Interviewer: A phenylalanine on one of the target's helices lies against the nanobody's framework, CDR1 and CDR2 at once. The target is a plasmid maintenance system killer protein from Bacteriovoracales, possibly just one domain of it.

Its sequence is: MFKVVLTKKCSNNLVKQKKEGSLSDDDFILIRTWISEMSIFGPDYIESCGNWNDHELKGDRIGQRSSSFSSGGRIIYKVKNNKIEISVVKITAEHN

The starting nanobody is: QVQLQESGGGLVMTGGSLRLSCAVSGRILSSTVMAWFRQAPGKEREFVSGMIWSIGRKYSADSVKDRFTISRDKTKNTVYLQMNSLKPEDTAVYYCAASTVTLDVDLAEIEKETYWGQGTQVTVSS

Co-folded model of the target and the binder:
Amino acid sequence: MFKVVLTKKCSNNLVKQKKEGSLSDDDFILIRTWISEMSIFGPDYIESCGNWNDHELKGDRIGQRSSSFSSGGRIIYKVKNNKIEISVVKITAEHN
Amino acid sequence: QVQLQESGGGLVMTGGSLRLSCAVSGRILSSTVMAWFRQAPGKEREFVSGMIWSIGRKYSADSVKDRFTISRDKTKNTVYLQMNSLKPEDTAVYYCAASTVTLDVDLAEIEKETYWGQGTQVTVSS
Repeated sequence: MFKVVLTKKCSNNLVKQKKEGSLSDDDFILIRTWISEMSIFGPDYIESCGNWNDHELKGDRIGQRSSSFSSGGRIIYKVKNNKIEISVVKITAEHN
Repeated sequence: QVQLQESGGGLVMTGGSLRLSCAVSGRILSSTVMAWFRQAPGKEREFVSGMIWSIGRKYSADSVKDRFTISRDKTKNTVYLQMNSLKPEDTAVYYCAASTVTLDVDLAEIEKETYWGQGTQVTVSS
């Protein structure tokens, strides 16, 4: 099993996005589902399942991965052994 | 609080089939992941197969993916593992697990609870 954590910056930004209404209740359901799947199945599953459109990031975010929980919603994270560290949860600029 | 009870284990010949059941007591949240793990003597507990309770999305370890099928019956609050073409190396205690995640949206804190059943023995004889 894998331990999923948030960076302090990510945690603070989630609080702000909740207060501003930038993330819906449905978005939080999808984020919770991702955390559950990652915790039990692990990053190889997330990478291969296709449902999260998971891929490696390049450039300034080399060594990190992105999963999509909605058309504009992204979870950006890195894997260190059995620890998964979420650095960003965001809605992309296309209309958020 | 969630309680899990496995059943359906037993002795079976190589090539045979078994169906394991995991009865779930308590509330199952939509984000809950249900899974089967197994532990053979002298080995570490290993993932076998799992599914997301709400949407039924499945994942199985490569060693069993073409022989074992996880399913659930929401009306009976029960998860199943259909095991076909059993081999002696499938001999193990099989555990049902439920992982439920709570993300406190006001504090942005992750809380994960994982519940385990007591296990059911599966023995595959040659």

How do they meet, with each chain numbered sequentially?

Designer: Every structure and outcome here is computed, with nothing measured at the bench. That phenylalanine is target F41, covered by binder V33, F47, I52 and Y59. CDR3 runs along target I40, S36, I35 and R32, then reaches K18, S11 and the strand holding V4 and L6. Binder framework residues F37 and W116 meet target M1.

Interviewer: Each trial alters the incumbent, the best binder so far. What does L29F+K112L do?

Designer: Predicted binding is stronger, and both changes stay. Binder position 29 in CDR1 has no lasting contact either way. In CDR3, leucine rests against target S39 as lysine did, without the charge, while binder L103 loses a backbone hydrogen bond to target R32. These contacts don't explain the gain.

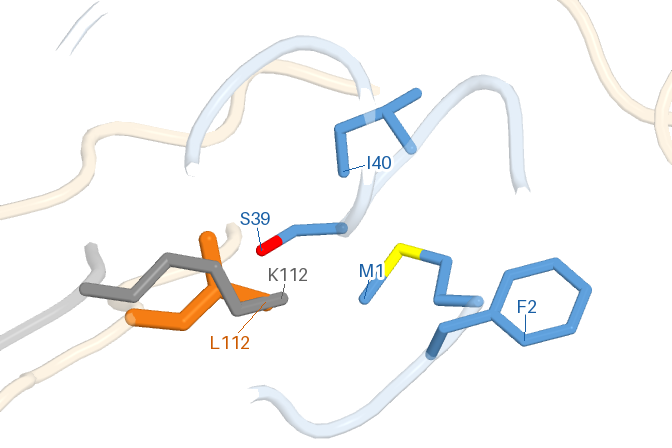
K112L near target M1, F2, S39 and I40, with the old side chain gray, the new one orange and target residues blue. Here and below, any dashes link polar atoms that lie close in one sampled model; the discussion ignores those that don't recur across predictions.

Interviewer: What about Y59E+A108T?

Designer: The pair is predicted to diminish binding and is dropped. Glutamate in CDR2 keeps the tyrosine's contact with target Y45 but loses F41. Threonine in CDR3 gives up alanine's backbone hydrogen bond to target S11, though neighboring binder L107 forms one instead. A charge probably suits the aromatic patch poorly, but either change could be responsible.

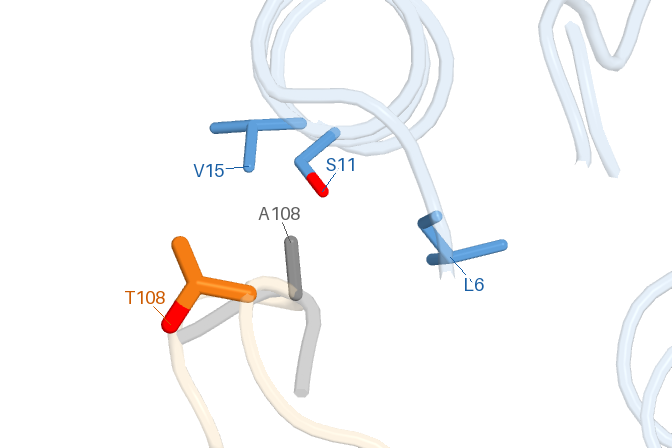
A108T with target L6, S11 and V15.

Interviewer: And D106R+T114R, both in CDR3?

Designer: Predicted binding is weaker, so neither stays. Position 106 still only grazes target V15, and 114 still meets target M1. Added positive charge may be unwelcome near those nonpolar side chains, but the contacts show no clear cause.

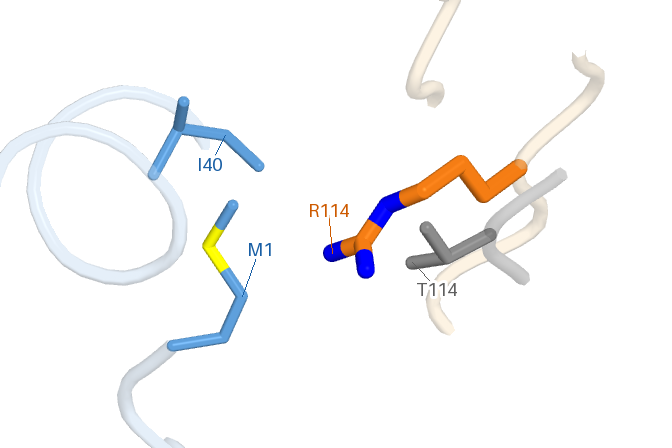
T114R beside target M1 and I40.

Interviewer: How does L103W+V105G+D106F+I110W fare?

Designer: It is predicted to diminish binding, and the incumbent stands. Tryptophan at 103 keeps target F28 and adds R32, but tryptophan at 110 loses target I35 while holding V4, V5 and L6. Glycine at 105 nearly lets go of target K18, and phenylalanine at 106 merely skims V15. The added bulk apparently fails to repay those losses.

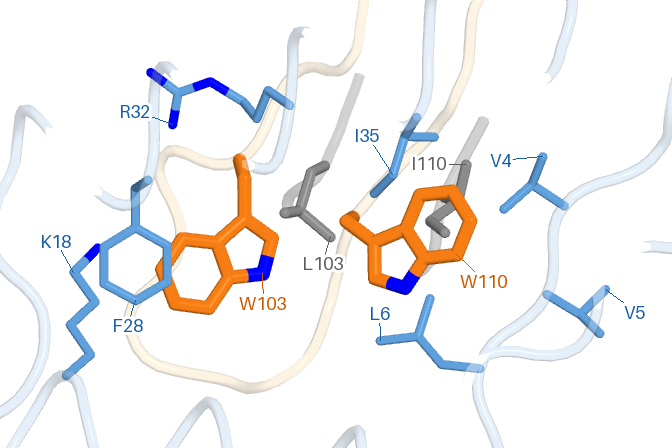
I110W and L103W among target V4, L6, F28, R32 and I35.

Interviewer: Next is S31I+G50F+Y59R+D106S.

Designer: Predicted binding is weaker, and the set is discarded. Phenylalanine at binder 50 reaches target E37, F41 and Y45, where glycine only brushed F41. But the binder shifts, and its positions 33 and 59 both lose F41. Isoleucine at 31 loses a faint contact with target S36, while 106 stays marginal. The new ring may crowd its neighbors aside.

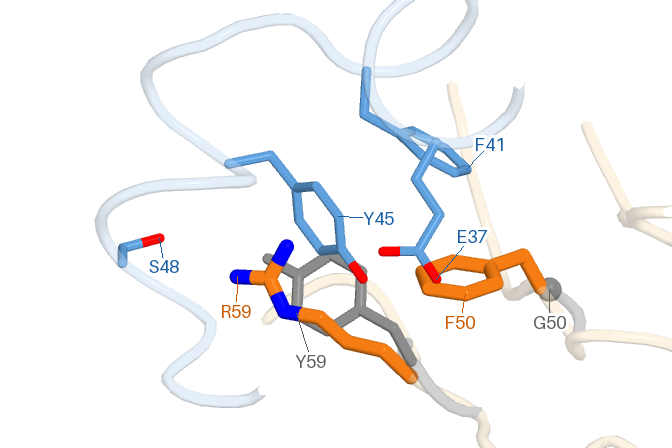
Y59R and G50F near target E37, F41 and Y45, with the old binder laid onto the new pose.

Interviewer: What comes of F29L+I52R+T100V+L112K?

Designer: Weaker predicted binding, so none is kept. Arginine at binder 52 trades isoleucine's nonpolar contacts with target E37 and F41 for a touch on T33 and a salt bridge to E37, which binder R57 loses. Lysine at 112 adds a hydrogen bond to the backbone of target F2, and 29 and 100 remain off the interface. The set also undoes the first trial, which may account for the decline.

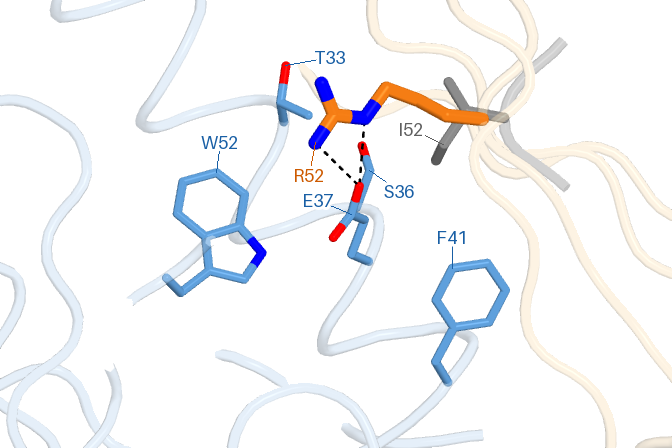
I52R among target T33, E37 and F41.

Interviewer: And S99A alone?

Designer: It is predicted to boost binding and joins the incumbent. Both side chains sit against target I40 at the base of CDR3. Removing the hydroxyl probably gives that hydrophobic residue a better-matched neighbor at little cost in size.

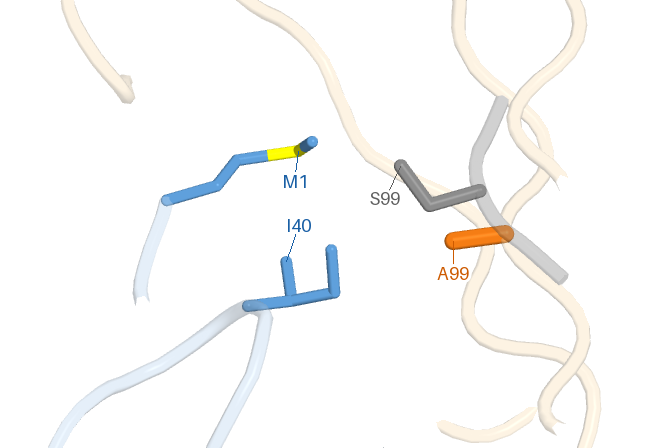
S99A beside target M1 and I40.

Interviewer: What about A99Y at the same spot?

Designer: Predicted binding is far weaker, and alanine stays. No reliable binding arrangement emerges, so the tyrosine's contacts can't be read. The space against target I40 is probably too tight for a ring.

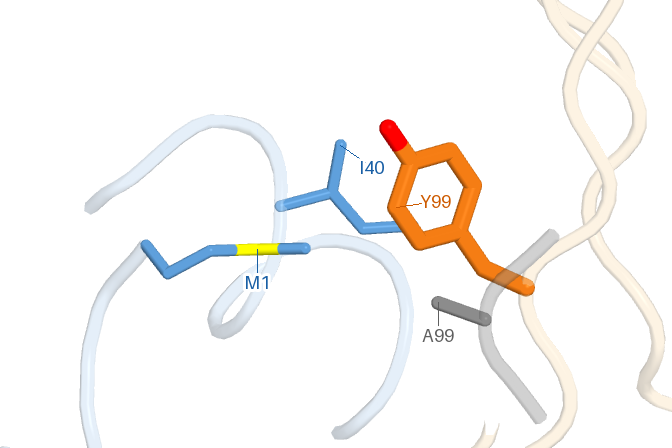
A99Y with target M1 and I40.

Interviewer: What does Y59G do?

Designer: It is predicted to diminish binding, so tyrosine remains. Glycine hardly reaches target F41 and Y45, which the ring covered. This isolated change suggests that the aromatic contact matters, in keeping with the earlier sets carrying glutamate or arginine here.

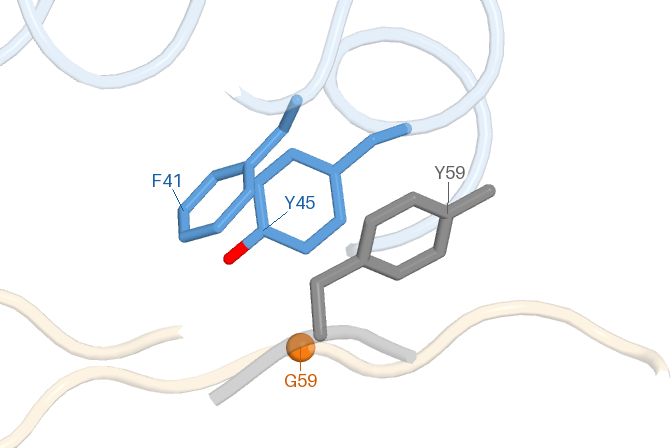
Y59G facing target F41 and Y45.

Interviewer: Then A108G+T114I?

Designer: Predicted binding is stronger, and both carry forward. Isoleucine settles against target M1, which threonine was only brushing in the incumbent. Glycine loses alanine's backbone hydrogen bond to target S11 and lies lightly by L6 and S11, while binder V105 gains target V15. Better hydrophobic contact with the methionine could explain it, as could a more flexible loop.

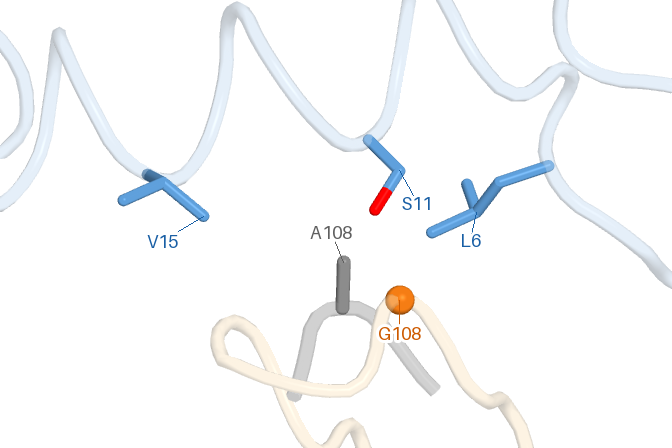
A108G near target L6, S11 and V15.

Interviewer: How about I52R+L103I+L107T+I110L?

Designer: Together they are predicted to boost binding, giving a new incumbent. Arginine again touches target T33 and forms a salt bridge with E37. Isoleucine at 103 keeps target F28 and R32, threonine at 107 skims S11 and V15, and leucine at 110 holds L6 and I35 but releases V4 and V5. Binder V101 gains a backbone hydrogen bond to target R32, and binder F37 reaches I40. The loop may seat better overall, but no single change can claim the credit.

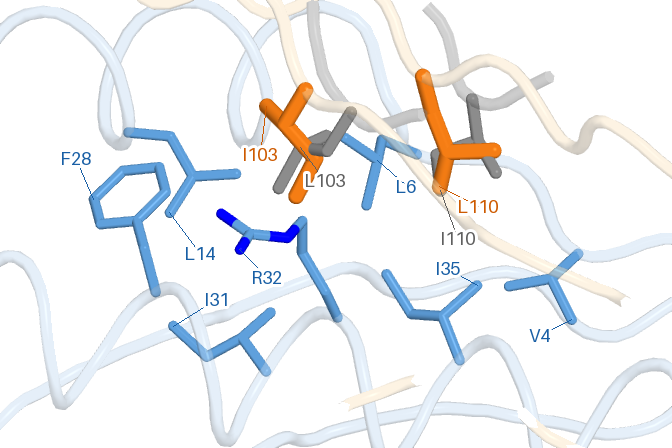
I110L and L103I among target L6, F28, R32 and I35.

Interviewer: What follows from S31H+G108P?

Designer: Predicted binding is weaker, and the pair is set aside. Histidine meets target R32 and T33 as serine did. Proline keeps the backbone hydrogen bond to target S11 that glycine now makes, and adds contact with S11 and V15. However, binder V101 loses its bond to R32. A stiffer loop or a crowded CDR1 might outweigh the extra contact.

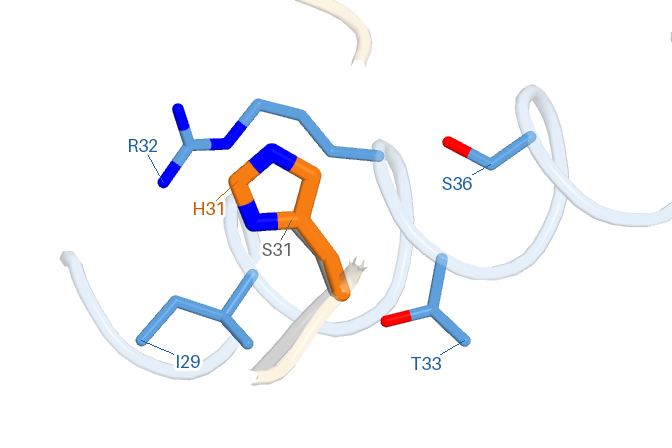
S31H beside target R32, T33 and S36.

Interviewer: And V101L+L112F?

Designer: Those changes are predicted to diminish binding, so the incumbent holds. Leucine at 101 keeps target R32 and I35 but loses S36 and the backbone hydrogen bond. Phenylalanine at 112 extends from target S39 to I40. Compact valine may fit the helix more closely, though the ring could also be at fault.

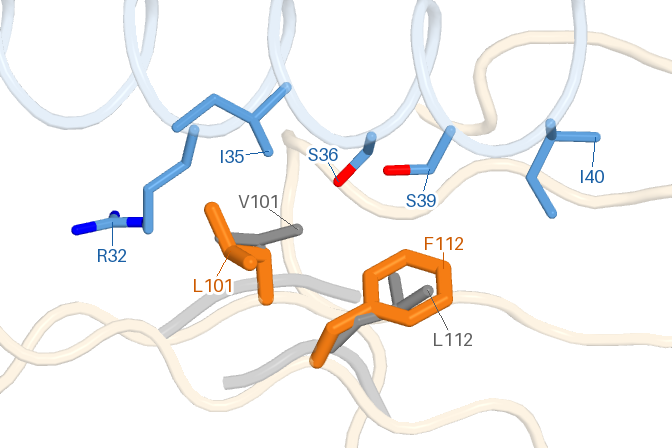
V101L and L112F along target R32, I35, S36, S39 and I40.

Interviewer: What happens with R52S?

Designer: Predicted binding is essentially unchanged, and arginine stays. Serine replaces the salt bridge to target E37 with a hydrogen bond and loses T33, while binder V101 loses its bond to R32. The salt bridge therefore seems dispensable.

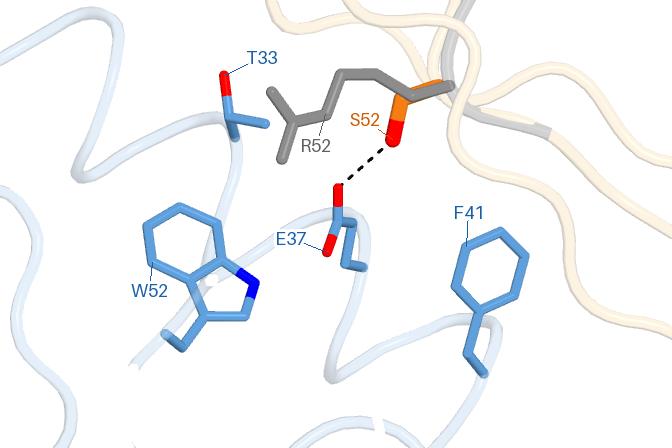
R52S near target T33, E37 and F41.

Interviewer: Next, I103S+V105I+T107V+I114F?

Designer: Predicted binding comes out weaker, and all are dropped. Serine at 103 loses target F28 and scarcely reaches R32. Isoleucine at 105 loosens from target K18, valine at 107 only brushes V15, and binder V101 loses S36 and its bond to R32. Phenylalanine at 114 spreads from target M1 to S39 and I40. Uncovering F28 is a plausible cost, though it isn't isolated.

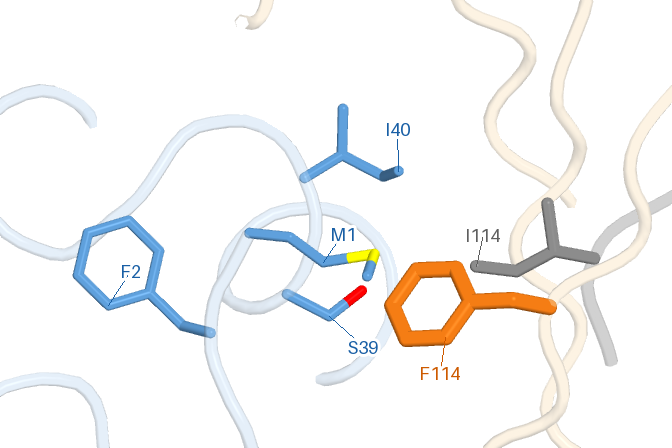
I114F with target M1, S39 and I40.

Interviewer: What does R52V+T102Y give?

Designer: It is predicted to boost binding, and both changes are adopted. Valine rests against target T33 and E37 without a salt bridge. Tyrosine at 102 grazes target R32 just as threonine did, and binder V101 loses its hydrogen bond there, so that bond appears optional too. A compact nonpolar residue may suit 52, but the tyrosine could contribute.

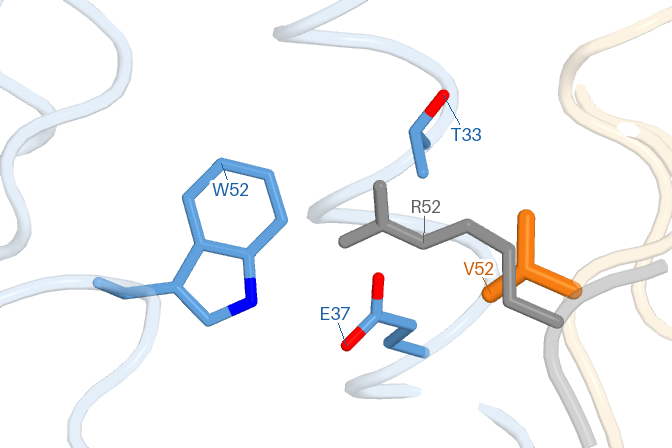
R52V beside target T33 and E37.

Interviewer: And V105Y?

Designer: Predicted binding stays about level, so valine remains. Tyrosine keeps target K18 and adds F28, without evident benefit. Binder I103 already meets that ring, perhaps leaving little to gain.

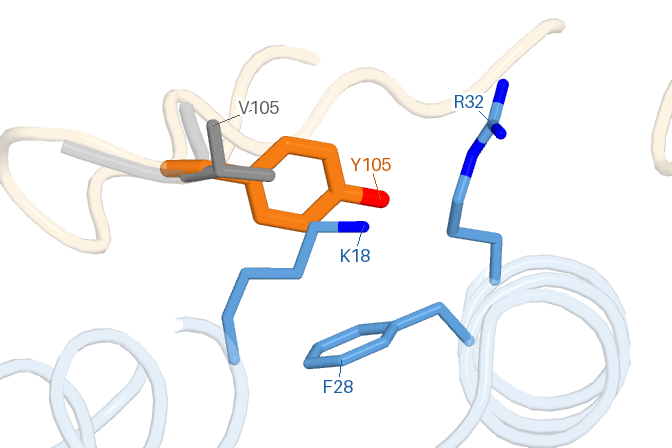
V105Y near target K18, F28 and R32.

Interviewer: Which design is best overall?

Designer: The incumbent, carrying L29F+I52V+S99A+T102Y+L103I+L107T+A108G+I110L+K112L+T114I. Its predicted binding is far stronger than the starting nanobody's, and the modelled interface is confident.

Its sequence is: QVQLQESGGGLVMTGGSLRLSCAVSGRIFSSTVMAWFRQAPGKEREFVSGMVWSIGRKYSADSVKDRFTISRDKTKNTVYLQMNSLKPEDTAVYYCAAATVYIDVDTGELELEIYWGQGTQVTVSS

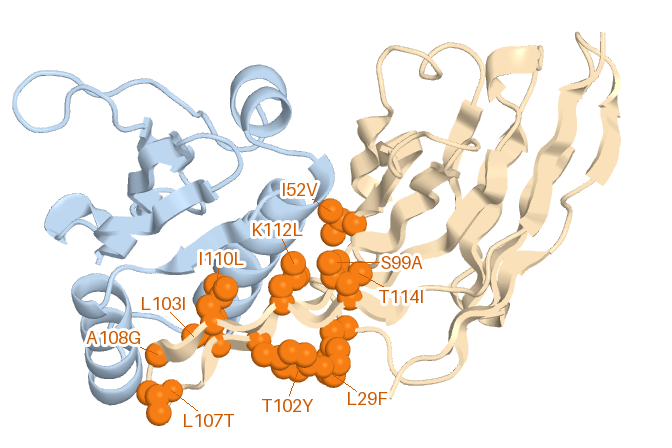
The whole final complex, with the target pale blue, the binder pale orange and side chains that differ from the start as orange spheres.

Interviewer: So what does this target want from a binder?

Designer: The predictions favor closely fitted, mostly nonpolar side chains. The clearest lessons are an aromatic residue at binder 59 over target F41 and Y45, and a small nonpolar one at 99 against target I40. Binder V33 and F47 cover the same region.

Changes made in groups give less certain support for valine at 101 along target R32, I35 and S36, and for aliphatic residues at 103 against F28, 110 against L6 and I35, and 114 against M1. Glycine serves at 108, bonding through its backbone to target S11. Position 52 needs no charge, and binder R57 supplies the final salt bridge to target E37.

The predictions argue against a large ring at 99 or stripping the ring from 59, and more tentatively against bulk at 50, 101 or 110 and arginine at 106 or 114. Extra contacts alone are no assurance of stronger predicted binding.